Shaping a Minibinder Against a TerB Family Protein

The target is a TerB family tellurite resistance protein from Chitinophagaceae, or possibly one domain of it. Its binding site is a largely helical surface of hydrophobic patches bordered by charged side chains. All structures and outcomes here are computed predictions, and none comes from an assay.

Target sequence: MEQTLHNLLNPDQKAAILTVLKWVGLWVAMDVCDGAELGSNSAALLNRTASFLKFDPSSRLLKIYEQEDAEELLFDTLNTIPDVVKPWFVVESYLMLSSEGTITERAMNIALSYFEKFGITQANYLEIVQAAYIATGDS

Starting binder, 93 residues: MSRRRRSFRKITEEQARDKFNEFLKNHGNSPSVDIARRLFEKYLQKLDKIKSNTQQILWLVYIIAFAAFAKDDPDEYDEEFFEEFLEELIEAA

This is the structural model for those sequences.
């Protein structure tokens, strides 16, 4: 087995990551698209992330986190991911936040609160977002 | 957004250096910045081999994000491991 991102993560950790990204995308859908389902760009991003992680998006593990009482399990799982994965996870969440248009204040604040629950301070999250903005600007 | 990311223009070495240097203006010298500089120079050596314009930009973003995140706890970040992680991102593109 190569030492790659998908080999660092077990299926539960991958499902938890994808669940948070989906939640961010659903807030974007509500704020930007007035929709209850992922926008097409958000859905495409989520599918790409699942493919990158070599995770089956139809897995029953994702349904575990759809339950109302699953939030504690979700963030307990996220607190076990290796720290080397966390910058990538922040960048993926930023791409999701911006996937359907301008990032809204509410969607950003919700993402900040999610990431703080597994050890990424709001200051560190915003610094990475600033780095992503610099890298993607004026292209 | 996915259409915008897929239609990213190919970046030049000079553009990549300008973006990386803009990041560095707000950062001092540290072990994590030294790692980011070494990873950035390896990225430049591979820039023409990365066929996806989106992956060229994401690779740069991840190098910058690594340096920004690791500055608080540089001992937890292994340069060799992060380099292998970046190569996986290129192969997945």
């Amino acid at each position: 087995m190569e030492q790659t991102l998908h080999n660092l993560l077990n299926p539960d950790q991958k499902a938890a990551i994808l669940t948070v990204l989906k939640w961010v995308g659903l807030w974007v859908a509500m704020d930007v698209c007035d929709g209850a389902e992922l926008g097409s760009n958000s859905a495409a991003l989520l599918n790409r992330t699942a493919s990158f992680l070599k995770f089956d998006p139809s897995s029953r593990l994702l349904k575990i986190y759809e339950q109302e009482d699953a939030e504690e399990l979700l963030f307990d799982t996220l607190n076990t991911i290796p720290d080397v994965v966390k910058p990538w996870f922040v960048v993926e969440s930023y791409l999701m936040l911006s996937s359907e248009g301008t990032i809204t204040e509410r969607a950003m604040n919700i993402a900040l609160s999610y990431f703080e629950k597994f050890g990424i301070t709001q200051a560190n999250y915003l610094e990475i977002v600033q780095a992503a903005y610099i890298a993607t600007g004026d292209s | 957004m996915s259409r915008r990311r897929r239609s990213f223009r190919k970046i030049t070495e000079e553009q990549a250096r300008d973006k990386f240097n803009e990041f560095l203006k707000n950062h001092g010298n540290s072990p994590s910045v030294d790692i980011a500089r070494r990873l950035f120079e390896k990225y430049l050596q591979k820039l023409d081999k990365i066929k996806s314009n989106t992956q060229q930009i994401l690779w740069l973003v991840y190098i910058i994000a690594f340096a920004a995140f690791a500055k608080d706890d540089p001992d937890e970040y292994d340069e060799e491991f992060f380099e292998e992680f970046l190569e996986e991102l290129i192969e997945a593109a």

Each round makes changes to the baseline, the best design so far, and they are carried forward only where stated. Changed residues belong to the binder, and the partners they touch belong to the target. Because changes arrive together, explanations for any one of them are inferences.

1. S2L/F23K/F69M. Loop residue S2 grazes target N41, F23 in helix 1 grazes I134, and F69 in helix 3 rests against K86, P87 and I128. The binder with these changes is predicted to roughly match the baseline, which stays. L2 reaches T102, K23 forms a salt bridge with E127, and M69 trades K86 for N124. Gains and losses may cancel.

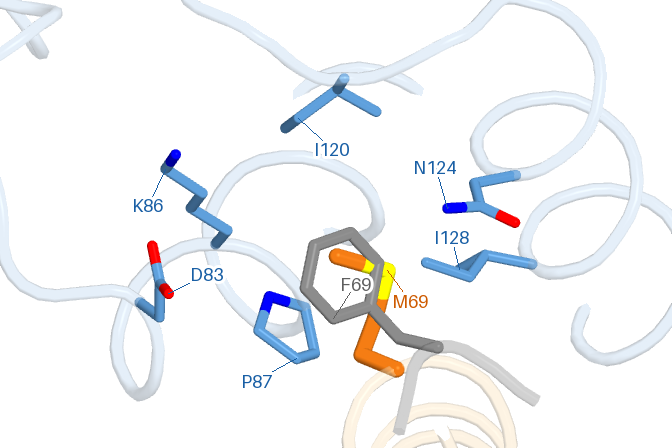
F69M near target K86, P87, N124 and I128, with the old side chain gray, the new one orange and target residues blue. Throughout, dashed lines are the polar contacts of just the one model drawn; the description keeps to bonds found in a majority of the models.

2. S2Y/V61W/A92L. Besides S2, this round alters V61 in helix 3, nestled against target V91, A132 and A135, and A92 in helix 4, against F52. The variant is classed as lowering predicted affinity. No reliable binding arrangement emerges, perhaps because tryptophan is too bulky for the space valine occupies.

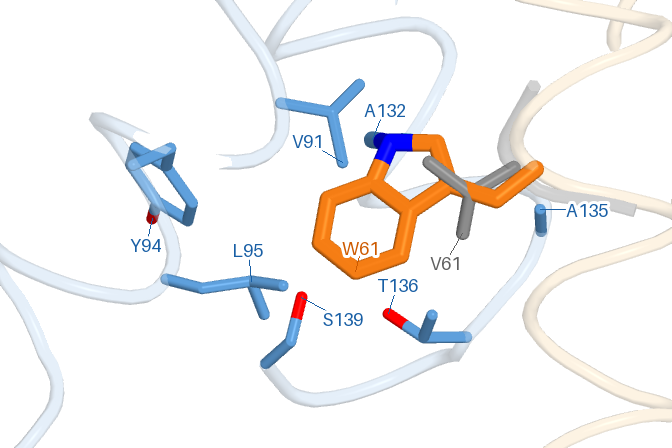
V61W beside target V91, L95, A132 and A135.

3. E13K/I64L/L89E. E13 in helix 1 has no lasting partner, I64 in helix 3 touches target A131, and L89 in helix 4 touches F52. Carrying these changes, the design is predicted to be a much stronger binder and becomes the baseline. K13 stays clear of the target, L64 brushes A131, I134 and A135, and E89 still meets F52. Binder F66 gains P87. These modest shifts do not explain so large a gain.

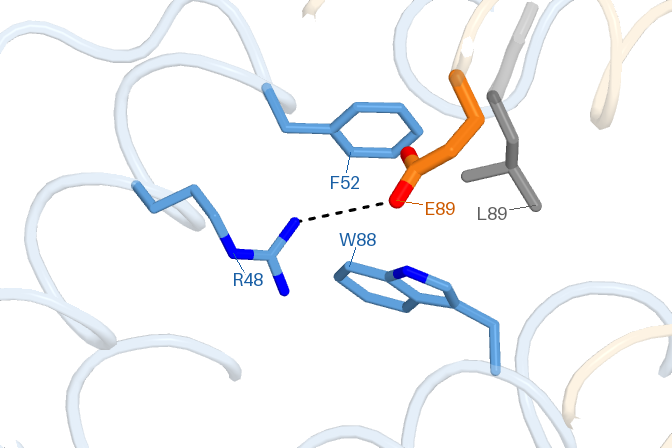
L89E beside target R48, F52 and W88.

4. E22M/L58M/L64I. E22 in helix 1 lies against target I134 and L58 in helix 3 against L95, while L64 skims A131, I134 and A135. Predicted affinity after these changes stands below the baseline's. Both methionines keep the old partners, and I64 returns to A131 alone. Together with round 3, this suggests that leucine suits position 64, possibly because it favors a helix more than isoleucine does.

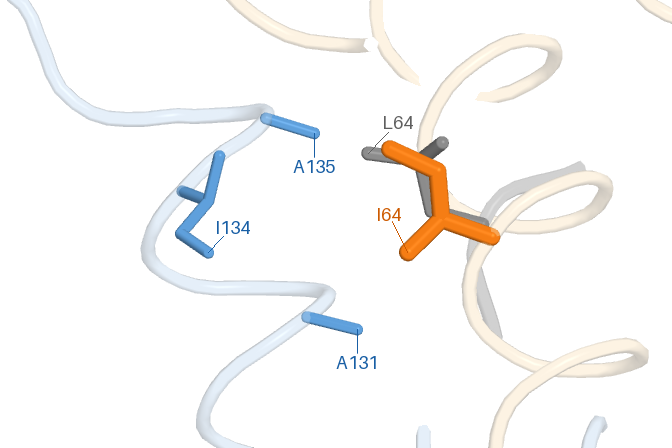
L64I beside target A131, I134 and A135.

5. Q15E/V61K/Y62I. Q15 in helix 1 makes no regular contact. V61 sits against target V91, A132 and A135, while its neighbor Y62 covers W88 and V91 and hydrogen-bonds to E92. With these changes, the modelled complex seems far more loosely bound. Its arrangement is uncertain. Lysine would bring charge into a hydrophobic patch, and isoleucine lacks tyrosine's ring and hydroxyl.

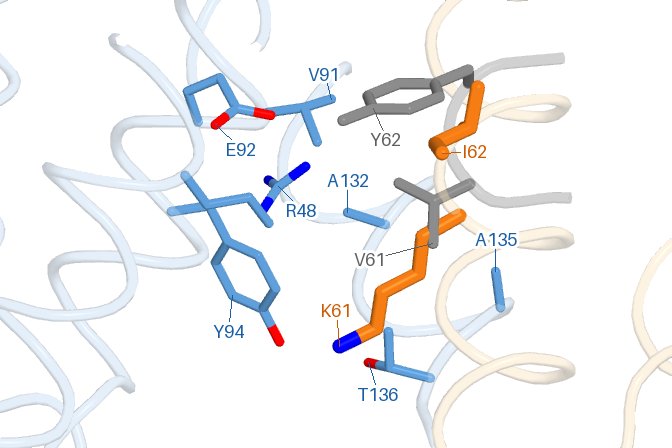
V61K and Y62I near target V91, E92, A132 and A135, with the variant laid onto the earlier design's pose.

6. S7L/F81L/A92L. Loop residue S7 has no stable partner, F81 in helix 4 spans target Q3, T4, L5, L8 and V84, and A92 grazes F52. The binder with these changes is predicted to underperform the baseline. L81 retains only Q3, and neither L7 nor L92 engages the target. Uncovering the hydrophobic patch at L5, L8 and V84 is a likely cost.

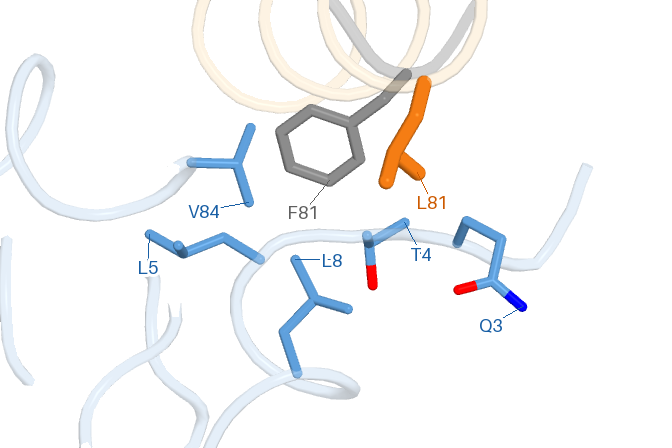
F81L beside target Q3, T4, L5, L8 and V84.

7. S7F/L60F/E88I. S7 is unengaged, L60 in helix 3 touches target A135, and E88 in helix 4 touches T4. The variant is classed as sharply lowering predicted affinity. The model cannot place it with confidence. Phenylalanine may crowd the close approach to A135, and isoleucine may suit the polar rim poorly.

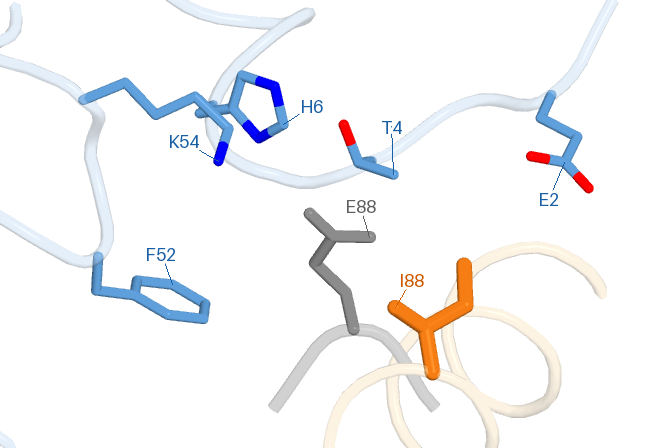
E88I near target T4, H6 and K54, with the variant laid onto the earlier design's pose.

8. L58K/E76N/E84K. L58 lies against target L95. In helix 4, E76 sits near the like-charged D83, and E84 hydrogen-bonds to the backbone of Q3. Carrying these changes, the design is probably a weaker binder, by prediction. K58 keeps L95 and forms a salt bridge with E92, and N76 removes the charge repulsion, but K84 loses the hydrogen bond. Binder V61 and A68 also lose hydrophobic contacts, which may outweigh the better charge pairing.

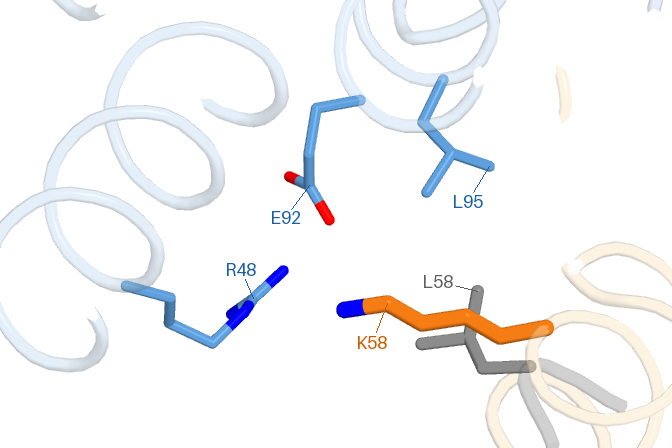
L58K beside target R48, E92 and L95.

9. R4I/L58E/F69L. Loop residue R4 has no consistent partner, L58 touches target L95, and F69 covers D83, K86, P87 and I128. Computed affinity after these changes falls below the baseline's. I4 finds no partner, E58 forms a salt bridge with R48, and L69 gains N124 but gives up D83 and K86. Either charge can thus pair up from position 58 without the design improving, and leucine may cover the patch at 69 less well than a ring.

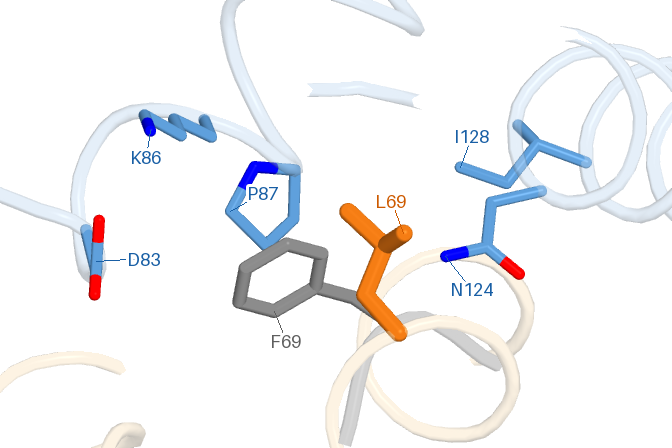
F69L beside target D83, K86, P87, N124 and I128.

10. R4M/K19G/F66L. R4 is unengaged. K19 in helix 1 touches target A135 and hydrogen-bonds to the backbone of I134 and G137, while F66 in helix 3 meets P87 and W88. With these changes, the predicted complex seems much looser. No dependable docking is found. Glycine cannot supply lysine's bonds to the end of the target helix, and it may also weaken the binder's own helix.

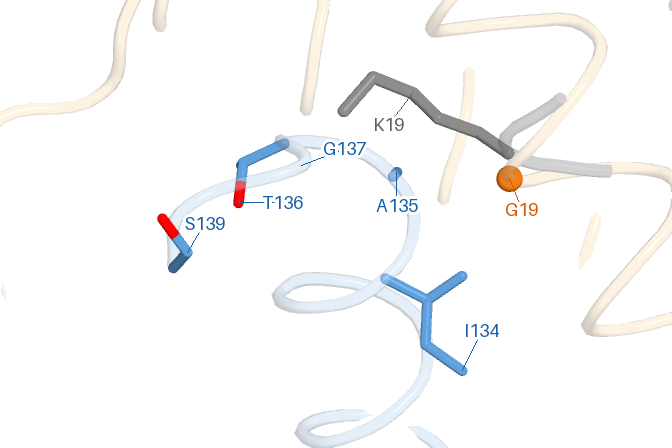
K19G beside target I134, A135 and G137.

11. S7V/E22K/F69E. S7 has no partner, E22 touches target I134, and F69 covers D83, K86, P87 and I128. The binder with these changes is expected to fall far short of the baseline. Its position on the target is unresolved. Glutamate at 69 would put a charge against hydrophobic P87 and I128, close to the acidic D83.

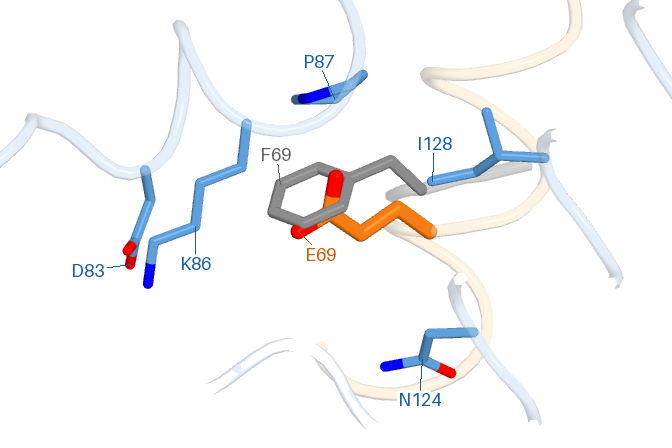
F69E beside target D83, K86, P87 and I128.

12. R3F/K19R/V61M. Loop residue R3 makes no lasting contact, K19 bonds to the target backbone at I134 and G137, and V61 touches V91, A132 and A135. The variant is classed as greatly raising predicted affinity and becomes the baseline. F3 stays unengaged, R19 bonds to the backbone of A135 and T136, and M61 reaches L95 in place of V91. Arginine offers several donors to the helix end, and flexible, uncharged methionine plausibly fits where tryptophan and lysine do not.

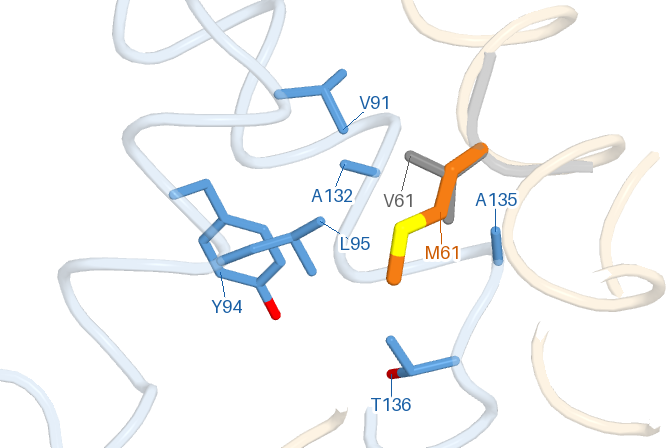
V61M beside target V91, L95, A132 and A135.

13. F66M/F69L/E89K. F66 meets target P87 and W88, F69 covers D83, K86, P87 and I128, and E89 touches F52. Carrying these changes, the design is predicted to bind more weakly than the baseline. M66 only brushes P87, L69 trades D83 for N124, and K89 keeps F52. Aromatic rings stack well on proline, so removing both beside P87 may be the cost.

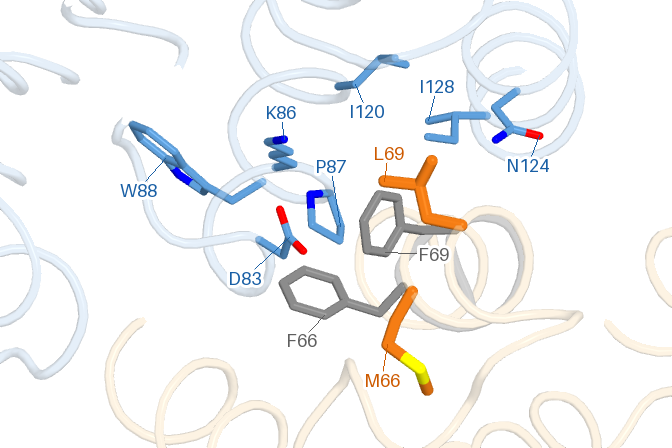
F69L and F66M around target K86, P87, W88 and I128.

14. F3W/F23L/L60W. F3 is unengaged, F23 lies against target A131 and I134, and L60 touches A135. Predicted affinity after these changes stands far below the baseline's. The binder shifts on the target: W3 finds I103, M108, V129 and Q130, and W60 spreads over A132, A135 and T136. L23 makes only light contact, and binder R19 loses its bond to T136. As in round 7, a large ring at 60 may disturb the fit.

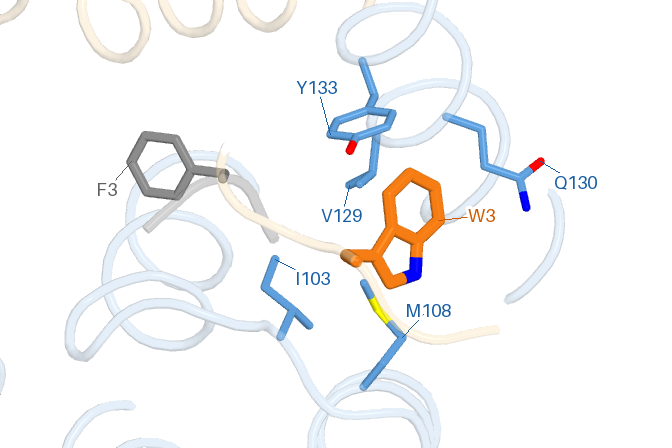
F3W near target I103, M108, V129 and Q130, with the old binder laid onto the new pose.

15. R4F/F66Y/F81I. R4 skims target N41, S99 and E100, F66 meets P87 and W88, and F81 covers T4, L5, L8 and V84. With these changes, the modelled complex seems more tightly bound, and the design becomes the baseline. F4 settles against L45, R48 and L95, Y66 keeps P87, and I81 retains its patch, unlike leucine in round 6. Binder R6 also gains a salt bridge with D138. The loop's new hydrophobic foothold is a plausible source of the gain.

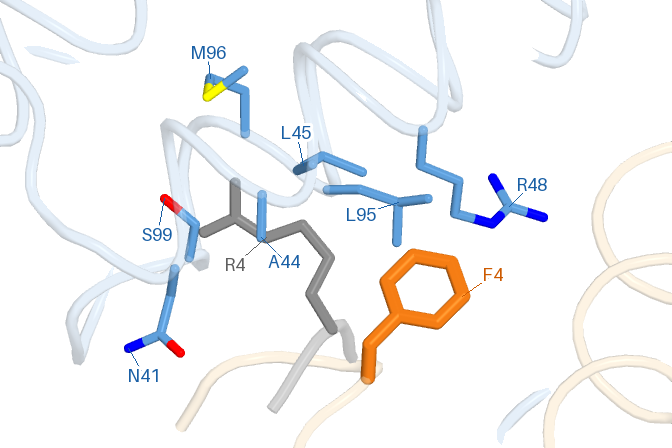
R4F beside target N41, L45, R48 and L95.

16. F4W/A65V/F85W. F4 rests on target L45, R48 and L95, A65 in helix 3 touches P87, and F85 in helix 4 touches T4, L5 and F52. The binder with these changes is predicted to underperform the baseline by a wide margin. W4 keeps the same partners, V65 adds V91 and I128, and W85 trades T4 for W88. Binder M61 loses L95, and the loop loses contacts with N41. The extra bulk may pry apart surfaces that already fit.

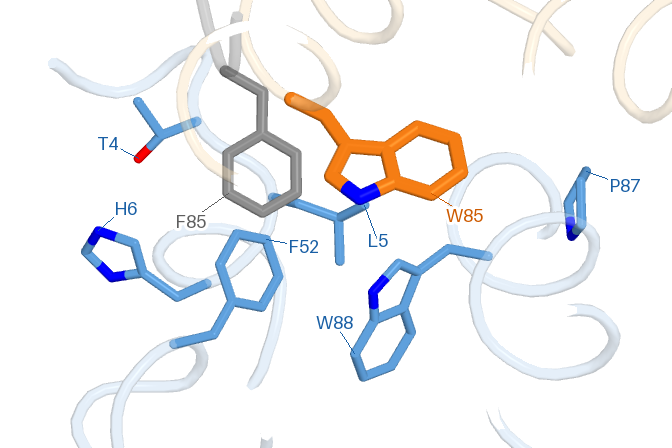
F85W beside target T4, L5, F52 and W88.

17. F4D/A68Y/E88D. F4 lies on target L45, R48 and L95. A68 in helix 3 touches I128 and makes a backbone hydrogen bond to N124, while E88 bonds to H6 and forms a salt bridge with K54. The variant is classed as strongly lowering predicted affinity. Y68 adds contact with E127, but D4 disengages and D88 touches only T4. Aspartate probably cannot replace a hydrophobic ring at 4 or match glutamate's reach at 88.

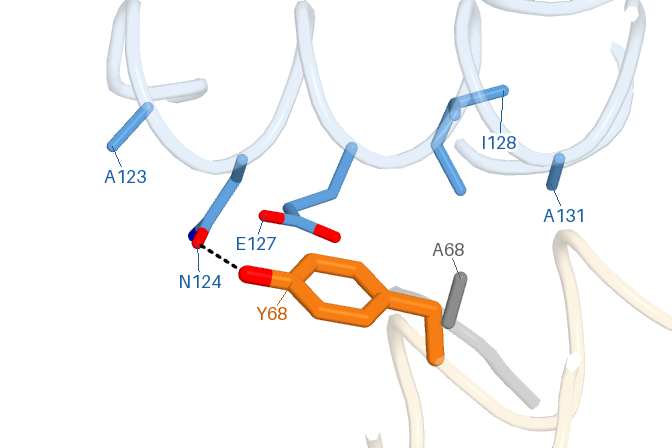
A68Y beside target N124, E127 and I128.

The best design overall comes from round 15 and combines R3F/R4F/E13K/K19R/V61M/I64L/F66Y/F81I/L89E. It is predicted to bind far better than the starting binder, with a confidently modelled interface.

Final sequence: MSFFRRSFRKITKEQARDRFNEFLKNHGNSPSVDIARRLFEKYLQKLDKIKSNTQQILWLMYILAYAAFAKDDPDEYDEEIFEEFLEEEIEAA

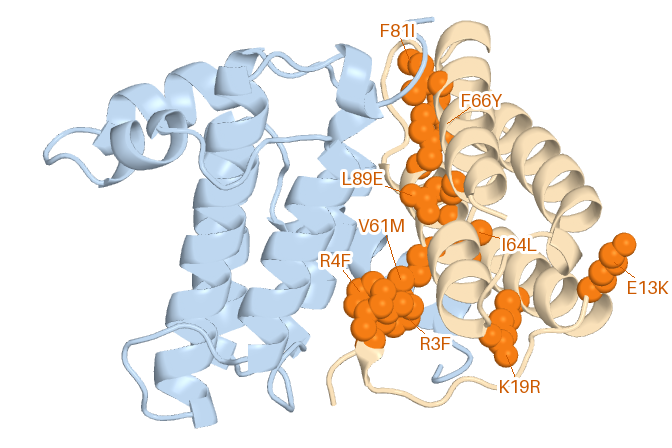
The whole final complex, with the target pale blue, the binder pale orange and side chains that differ from the start shown as orange spheres.

The predictions favor a closely fitted hydrophobic face on binder helix 3: leucines at 60 and 64 by target A135, methionine at 61 between V91, L95 and A132, tyrosine at 62 on W88 and E92, and aromatic rings at 66 and 69 around P87. In helix 4, they favor isoleucine or phenylalanine at 81 and phenylalanine at 85 over target L5 and its neighbors, with glutamate at 88 reaching H6 and K54. Arginine at 19 bonds to the end of the target's last helix, and phenylalanine at 4 anchors the loop on L45, R48 and L95.

The predictions disfavor variants with large rings at 60, 61 or 68, tryptophan at 4 and 85, charge at 61 or 69, or shortened side chains at 19 and 88, although each was tried only alongside other changes. Added contacts and salt bridges bring no assured gain, and preserving the existing fit appears to matter more.